# Fitting a minibinder to a helical patch on a phosphoesterase

How does a small protein grip a surface where aromatic rings and greasy side chains lie beside lysine and arginine? It has to cover the nonpolar groups without cutting the charged ones off from water. That was the problem posed by a largely helical site on a calcineurin-like phosphoesterase domain-containing protein from Anaerolineaceae.

The target sequence, possibly one domain of the protein: MDHRILVISDKVSEQLYEPANKKSLGDIRFILSCGDLPYDFLENMVSTYNVPLYFVRGNHAKFYESESGVVHDHPWGCIDLHVRSIKDASGFLLAGVQGCHLYNNGPYQYSQAGMWQFVFRLVPALMANFALSGRYLDIFVTHASPWGIQEGKDEAHQGIKAFLWLLKVFKPLYHFHGHVYDFGKNTPMIIQYGTTQVVNTYGYRTHPISLERKPVPFAEE

The starting 63-residue minibinder: SDDDADFGDITPDQLFSALLYVRFVARGEDPDDAARRAGISPEDLRDPEYRLFIRRLAQALAQ

The two are predicted to dock like this:
């Protein structure tokens, strides 16, 4: 049984507000935000699409103050995946980790060791998923990319070793991330790693998902 | 330091045993008894990478 989701990160795509564009996207089961988008944009996405929105934070805090003076330090009505595992109503098991590799002492930046701590904190929930549902995890959501896959050359865009380990051990069907863009122009947006499809979500895209284990539907040249 | 460890050879069974072991020791069980109850083989107990994995797992879950 196939579903369609909307995945977003980093660059605001204002056409997503437009009713004609919404209609052209078809039926969206849920939205994944892979970080570095303004919280008011995420709140607008929930209002526009009326489906669950799951998010992780990137390395840039995107809070805002409403016209009534209320500060939104998280996107209201959205579901934070950081170091949590949640089962969507569609049956997909989701989990996520926020942030990127440390490059200056700003927020949501972590050493490789810090990222290992987050991933290890997920382990009990993933093992519980297997005991309850027969699967560890279906969709892993992060801001930063896994080590050696769709990573940049600088400290900020360095891939995360703990994420690669999670893919090796728990073998989710999909890993959606943002953060990295066009550093090499020919870097593919979708890479297959074993049985996991690793998807760069920079900007937005719709993506088909299924609980069936399938070969990569398309590989970029 | 052991920062070069990538834990790539840790199997799902070893992961489950490590999780049980960490939990038993956290509740105050003797480490040798905890290892036996968790099903950790003597060979795995001698593996430096597996011992490091267990230590870092315990540190993460203590938070």
């Amino acid at each position: 049984m196939d579903h369609r989701i909307l995945v977003i990160s980093d660059k605001v795509s204002e056409q997503l507000y437009e009713p004609a564009n919404k209609k052209s996207l078809g039926d969206i089961r849920f939205i994944l935000s892979c970080g570095d988008l303004p919280y008011d944009f995420l709140e607008n996405m929930v209002s526009t699409y009326n489906v669950p929105l799951y998010f992780v934070r990137g390395n840039h805090a995107k809070f805002y103050e409403s016209e009534s003076g209320v500060v939104h330090d998280h996107p209201w009505g959205c579901i934070d995946l950081h170091v949590r595992s949640i089962k969507d109503a569609s049956g997909f098991l989701l989990a996520g980790v926020q942030g990127c590799h440390l490059y200056n002492n700003g927020p949501y930046q972590y050493s490789q060791a810090g990222m290992w701590q987050f991933v290890f904190r997920l382990v009990p929930a993933l093992m519980a998923n297997f005991a309850l549902s027969g699967r560890y995890l279906d969709i892993f959501v992060t801001h930063a990319s896994p080590w050696g896959i769709q990573e940049g050359k600088d400290e900020a865009h360095q891939g995360i070793k703990a994420f690669l380990w999670l893919l090796k051990v728990f073998k989710p069907l999909y890993h959606f991330h943002g953060h990295v863009y066009d550093f090499g122009k020919n870097t593919p947006m979708i890479i297959q790693y074993g049985t996991t499809q690793v998807v760069n979500t920079y900007g937005y895209r719709t993506h088909p998902i299924s609980l069936e284990r399938k070969p990569v539907p398309f590989a970029e040249e | 330091s052991d920062d070069d460890a990538d834990f790539g050879d840790i199997t799902p069974d070893q992961l489950f045993s490590a999780l049980l072991y960490v939990r038993f020791v956290a509740r105050g069980e003797d480490p040798d008894d905890a290892a036996r109850r968790a099903g950790i083989s003597p060979e795995d107990l001698r593996d430096p990478e597996y011992r490091l994995f267990i230590r870092r797992l315990a540190q993460a879950l203590a938070q």

Every structure and change in binding here was predicted, not measured. Each step made one or more swaps in the template, meaning the best design so far. At the outset, the binder met the target through helix 1, the loop leading into it, and helix 4.

## Helix 1 and the loops around it

The first step swapped E29→M, which in silico left affinity about where it was. This binder loop position made no lasting contact with the target as either glutamate or methionine, and E29 stayed.

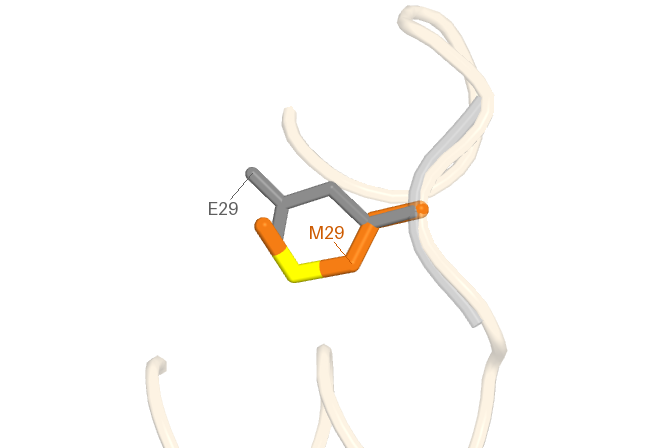
E29→M, with the old side chain gray and the new one orange; target residues, blue elsewhere, are too distant to be drawn. Each close-up shows one of several predicted models, with close polar atoms joined by dashes; the text follows the consensus of the predictions, so the two can differ.

The L15→T variant was predicted to bind better than the template. In helix 1, leucine had rested against the target's V123, M127 and F170, whereas the smaller threonine touched M127 and W165. Nearby, the binder's I10 gained a backbone hydrogen bond to target W165, and its P12 reached target V169. Trimming the side chain may have let this stretch settle closer. T15 was carried forward.

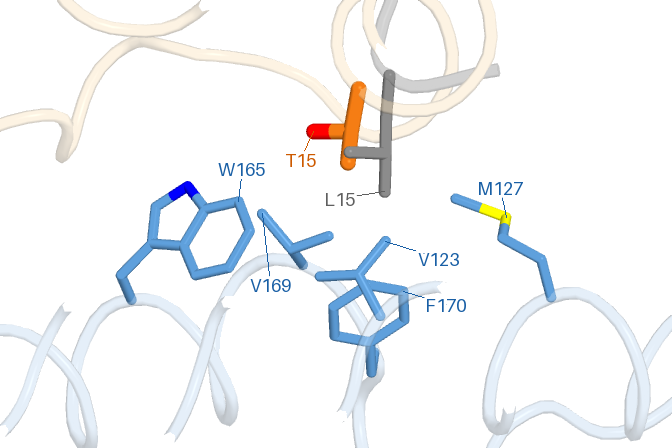
L15→T among target residues V123, M127, W165, V169 and F170.

L19→Y, a turn further along helix 1, gave a predicted gain in affinity. Tyrosine kept leucine's contacts with the target's P124 and M127 and added V123, while binder T15 picked up target V169 and binder L57 picked up target V123. The broad ring plausibly covered more of this nonpolar surface, at least in this template. Y19 was kept.

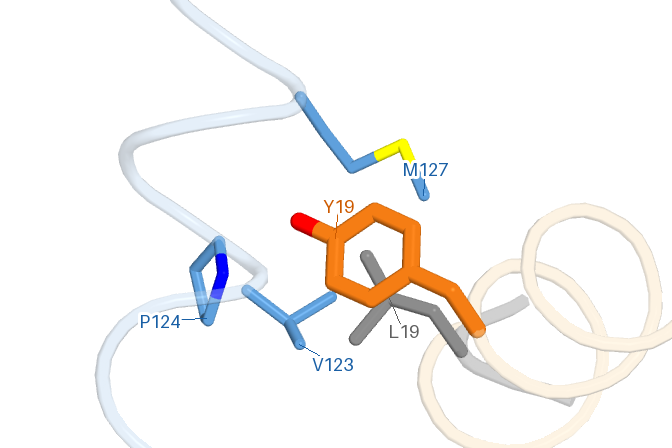
L19→Y beside target residues V123, P124 and M127.

For D9→E, the computed verdict on binding was neutral. The loop aspartate had only grazed the target's K168, and the longer glutamate found no stable partner despite that positive charge nearby. D9 remained.

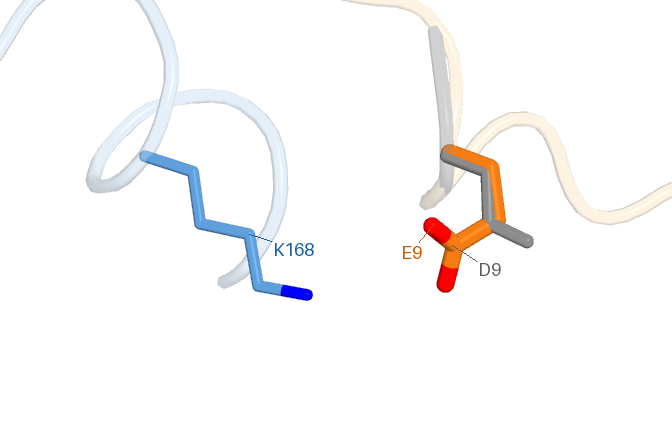
D9→E near target residue K168.

Together, P12→L and L61→I probably improved binding, according to the modelling. In helix 1, proline had touched only the target's V169, while leucine also reached Y136 and F170. In helix 4, position 61 lay against target P124 before and after. The wider hydrophobic contact made L12 a tempting explanation, but neither swap was tried alone, and binder T15 lost its contact with V169. Both swaps entered the template.

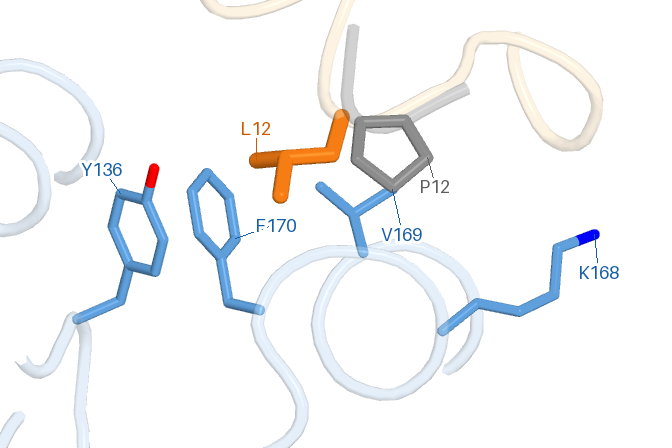
P12→L with target residues Y136, K168, V169 and F170.

Combining S17→A with the reversal Y19→L was not expected to alter affinity. Binder position 17 had no steady contact either way. Leucine at 19 held the target's P124 and M127 but let go of V123, while binder T15 regained a contact with M127 that had lapsed. That may have compensated, but tyrosine's earlier advantage did not show in this setting. The template kept S17 and Y19.

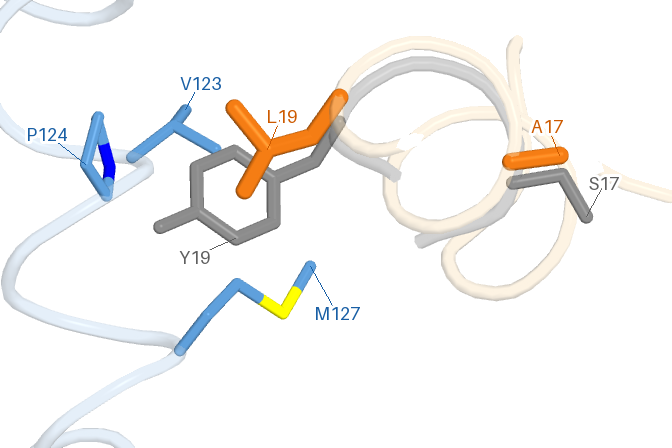
Y19→L and S17→A, with target residues V123, P124 and M127.

The L12→V variant was modelled as on par with the template. The shorter valine still met the target's Y136 and V169 but no longer F170, which suggested that contact was dispensable. L12 stayed.

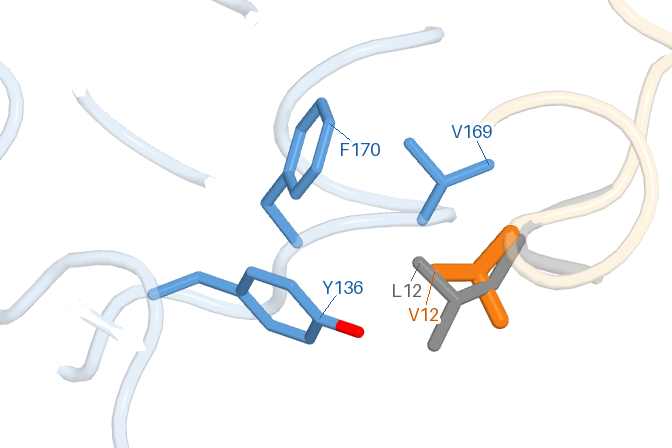
L12→V beside target residues Y136, V169 and F170.

## Across the interface, from helix 4 to helix 1

A60→E, in helix 4, came out level in predicted affinity. Alanine had nestled against the target's Q117, F120 and R121, with a backbone hydrogen bond to Q117. Glutamate kept the packing and formed a salt bridge with R121, but lost the hydrogen bond. Surface salt bridges often barely repay the cost of taking water from their charges, which may have applied here. A60 was retained.

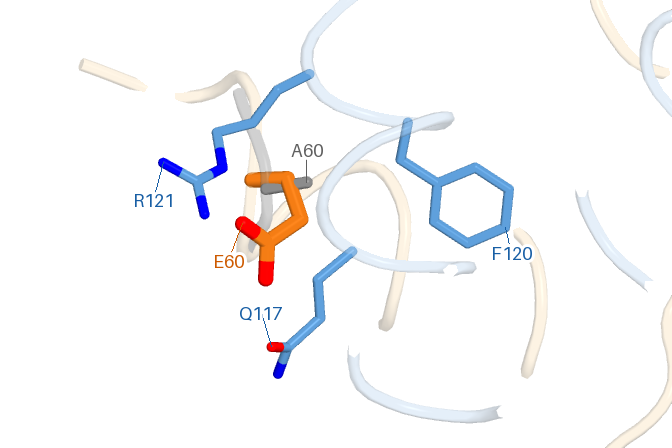
A60→E with target residues Q117, F120 and R121.

When I10→M was evaluated, the prediction was neutral. Both loop residues made the same backbone hydrogen bond to the target's W165, an interaction that need not depend on the side chain. I10 stayed.

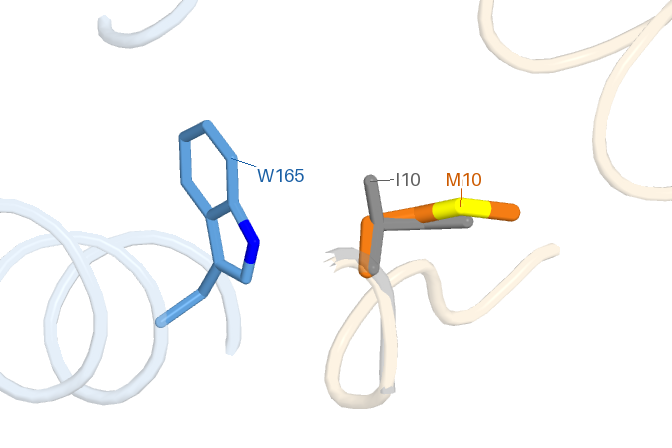
I10→M next to target residue W165.

S17→A on its own probably made no difference to modelled binding. Neither side chain engaged the target from this helix 1 position, and although binder Y19 lost touch with target V123, no clear cost followed. The swap was not adopted.

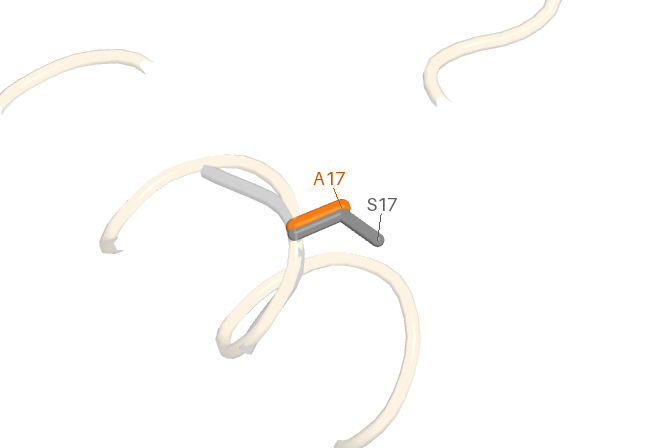
S17→A, with no target residue near enough to be drawn.

In silico, L12→Y left affinity essentially unchanged. Tyrosine leaned on the target's Y136 and V169 and hydrogen-bonded to Y136, but gave up F170. The binder's F7 also lost its backbone hydrogen bond to target W165. These changes may have cancelled, or each may have mattered little. The template kept L12.

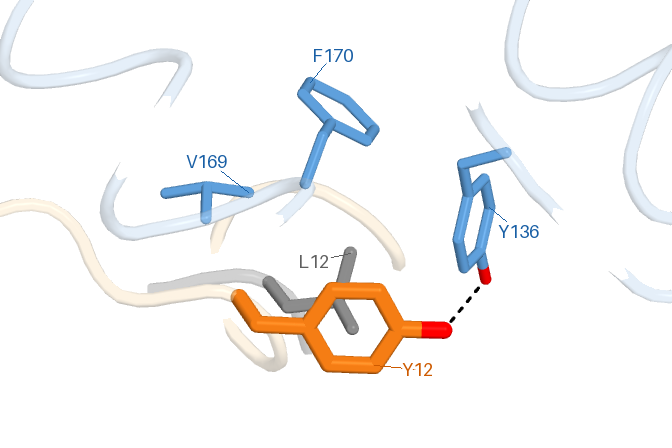
L12→Y beside target residues Y136, V169 and F170.

## The N-terminal loop and the neighbouring helix

The F7→M variant was predicted to bind worse than the template. From the binder's loop, phenylalanine had lain against the target's W116 and F120 and made a backbone hydrogen bond to W165. Methionine still reached W116 and F120 but lost that bond. A flexible chain may have matched those aromatic residues less well than a flat ring did. F7 stayed.

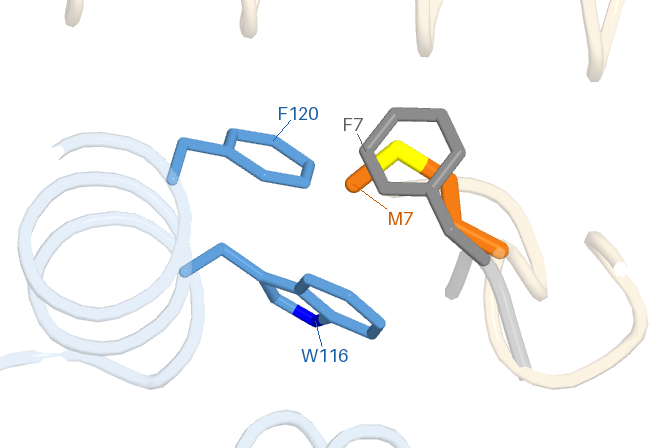
F7→M against target residues W116 and F120.

F16→L, in helix 1, yielded parity in computed affinity. Leucine preserved the contact with the target's M127 and added Y136, so a ring seemed unnecessary at this position. The template kept F16.

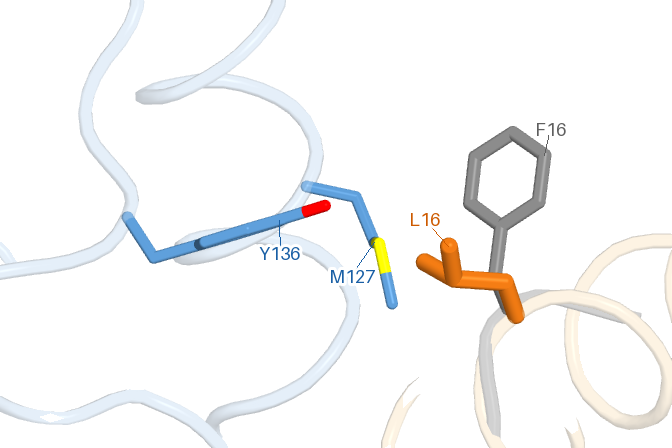
F16→L with target residues M127 and Y136.

For F7→I, the predicted effect on binding was unfavorable. Like methionine, isoleucine touched the target's W116 and F120 without the backbone hydrogen bond to W165. Yet that bond had also vanished with L12→Y at no evident cost, so the missing ring was likely part of the explanation. F7 was again retained.

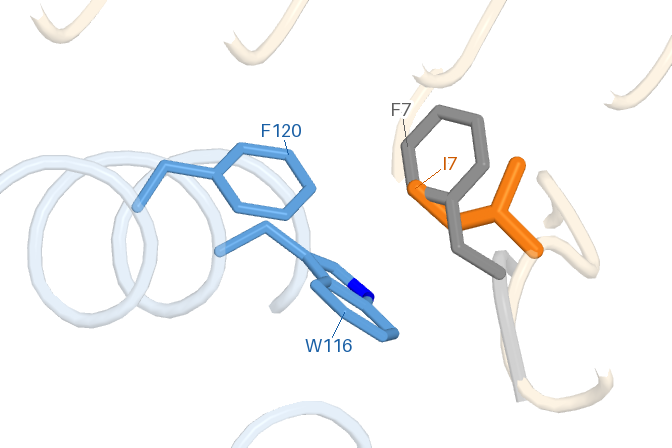
F7→I against target residues W116 and F120.

D3→E probably did nothing for predicted binding. Near the binder's N-terminus, aspartate had brushed the target's A113, and glutamate brushed S111 as well. Such glancing contacts apparently counted for little, and D3 remained.

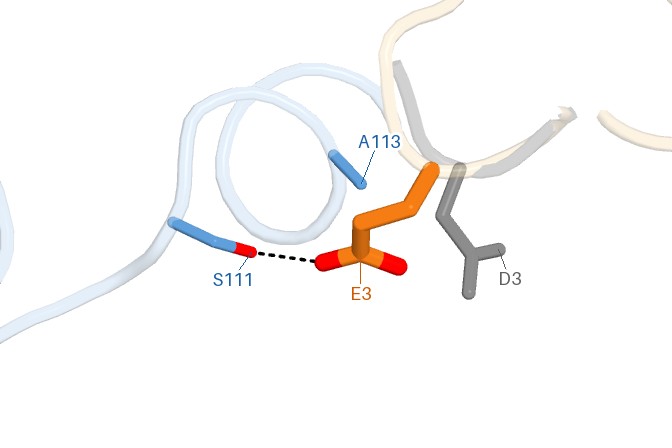
D3→E near target residues S111 and A113.

## The contact faces of helices 4 and 1

R56→Q, in helix 4, was expected to leave affinity much the same. Glutamine lay against the target's F120 as arginine had, and added a backbone hydrogen bond to Q117. The positive charge seemed inessential, but the template kept R56.

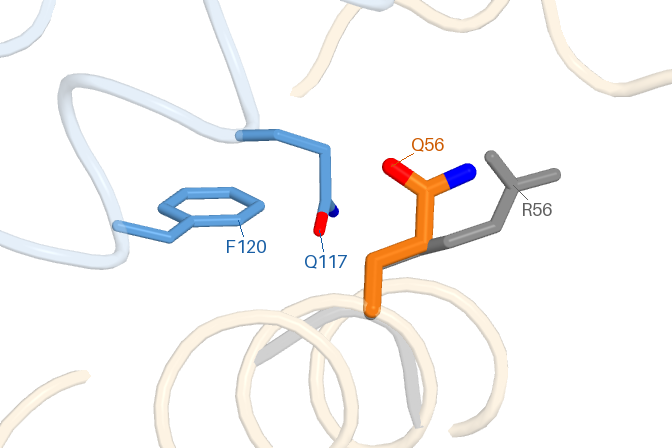
R56→Q with target residues Q117 and F120.

The L12→S variant matched the template in modelled binding. Serine retained the target's V169 while losing Y136 and F170, and binder T15 recovered its own contact with V169. That a small polar residue did as well argued against crediting the earlier paired gain to leucine's bulk. Removing proline or introducing I61 could have been responsible instead. L12 stayed.

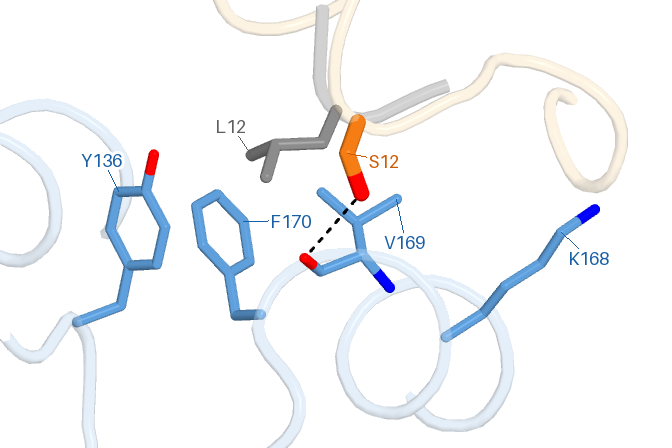
L12→S with target residues Y136, K168, V169 and F170.

## The whole interface

The best design carried P12→L, L15→T, L19→Y and L61→I. It was predicted to bind far better than the starting design, and its interface was modelled with confidence.

Its sequence: SDDDADFGDITLDQTFSAYLYVRFVARGEDPDDAARRAGISPEDLRDPEYRLFIRRLAQAIAQ

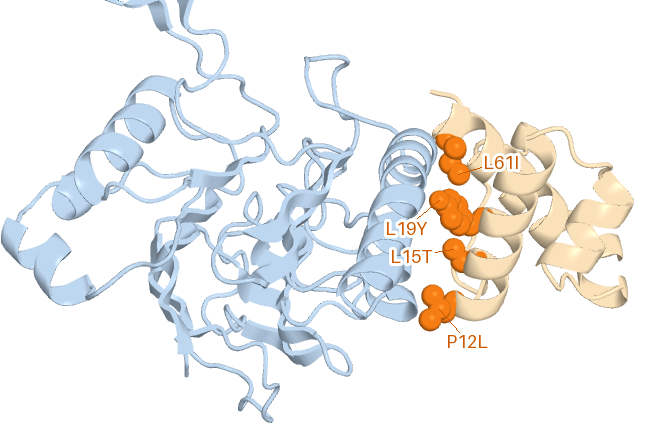
The final complex, with the target pale blue, the binder pale orange and the side chains that differ from the start as orange spheres.

What did this target want from a binder? The predictions favored phenylalanine at binder position 7, against the target's W116 and F120, in a loop whose backbone hydrogen-bonded to W165 and K168. In helix 1, they favored the smaller threonine over leucine at 15, and a sizeable side chain over target P124 and M127 at 19, where tyrosine helped initially although leucine later kept pace. Position 16 accepted either phenylalanine or leucine, and position 12 accepted leucine, valine, tyrosine or serine.

In helix 4, the binder's F53, R56, L57 and A60 gathered around target F120, with I61 on target P124. Positions 56 and 60 tolerated polar swaps, while the case for hydrophobic residues at 53 and 57 rested on contacts alone.

The clearest thing to avoid was trading the ring at position 7 for a nonaromatic hydrophobic chain. Swaps at positions with little or no side-chain contact brought no predicted benefit, and neither did new polar contacts from positions 12, 56 or 60. Overall, the predictions favored a close fit over the target's nonpolar patch, with the binder's loop lying snugly alongside.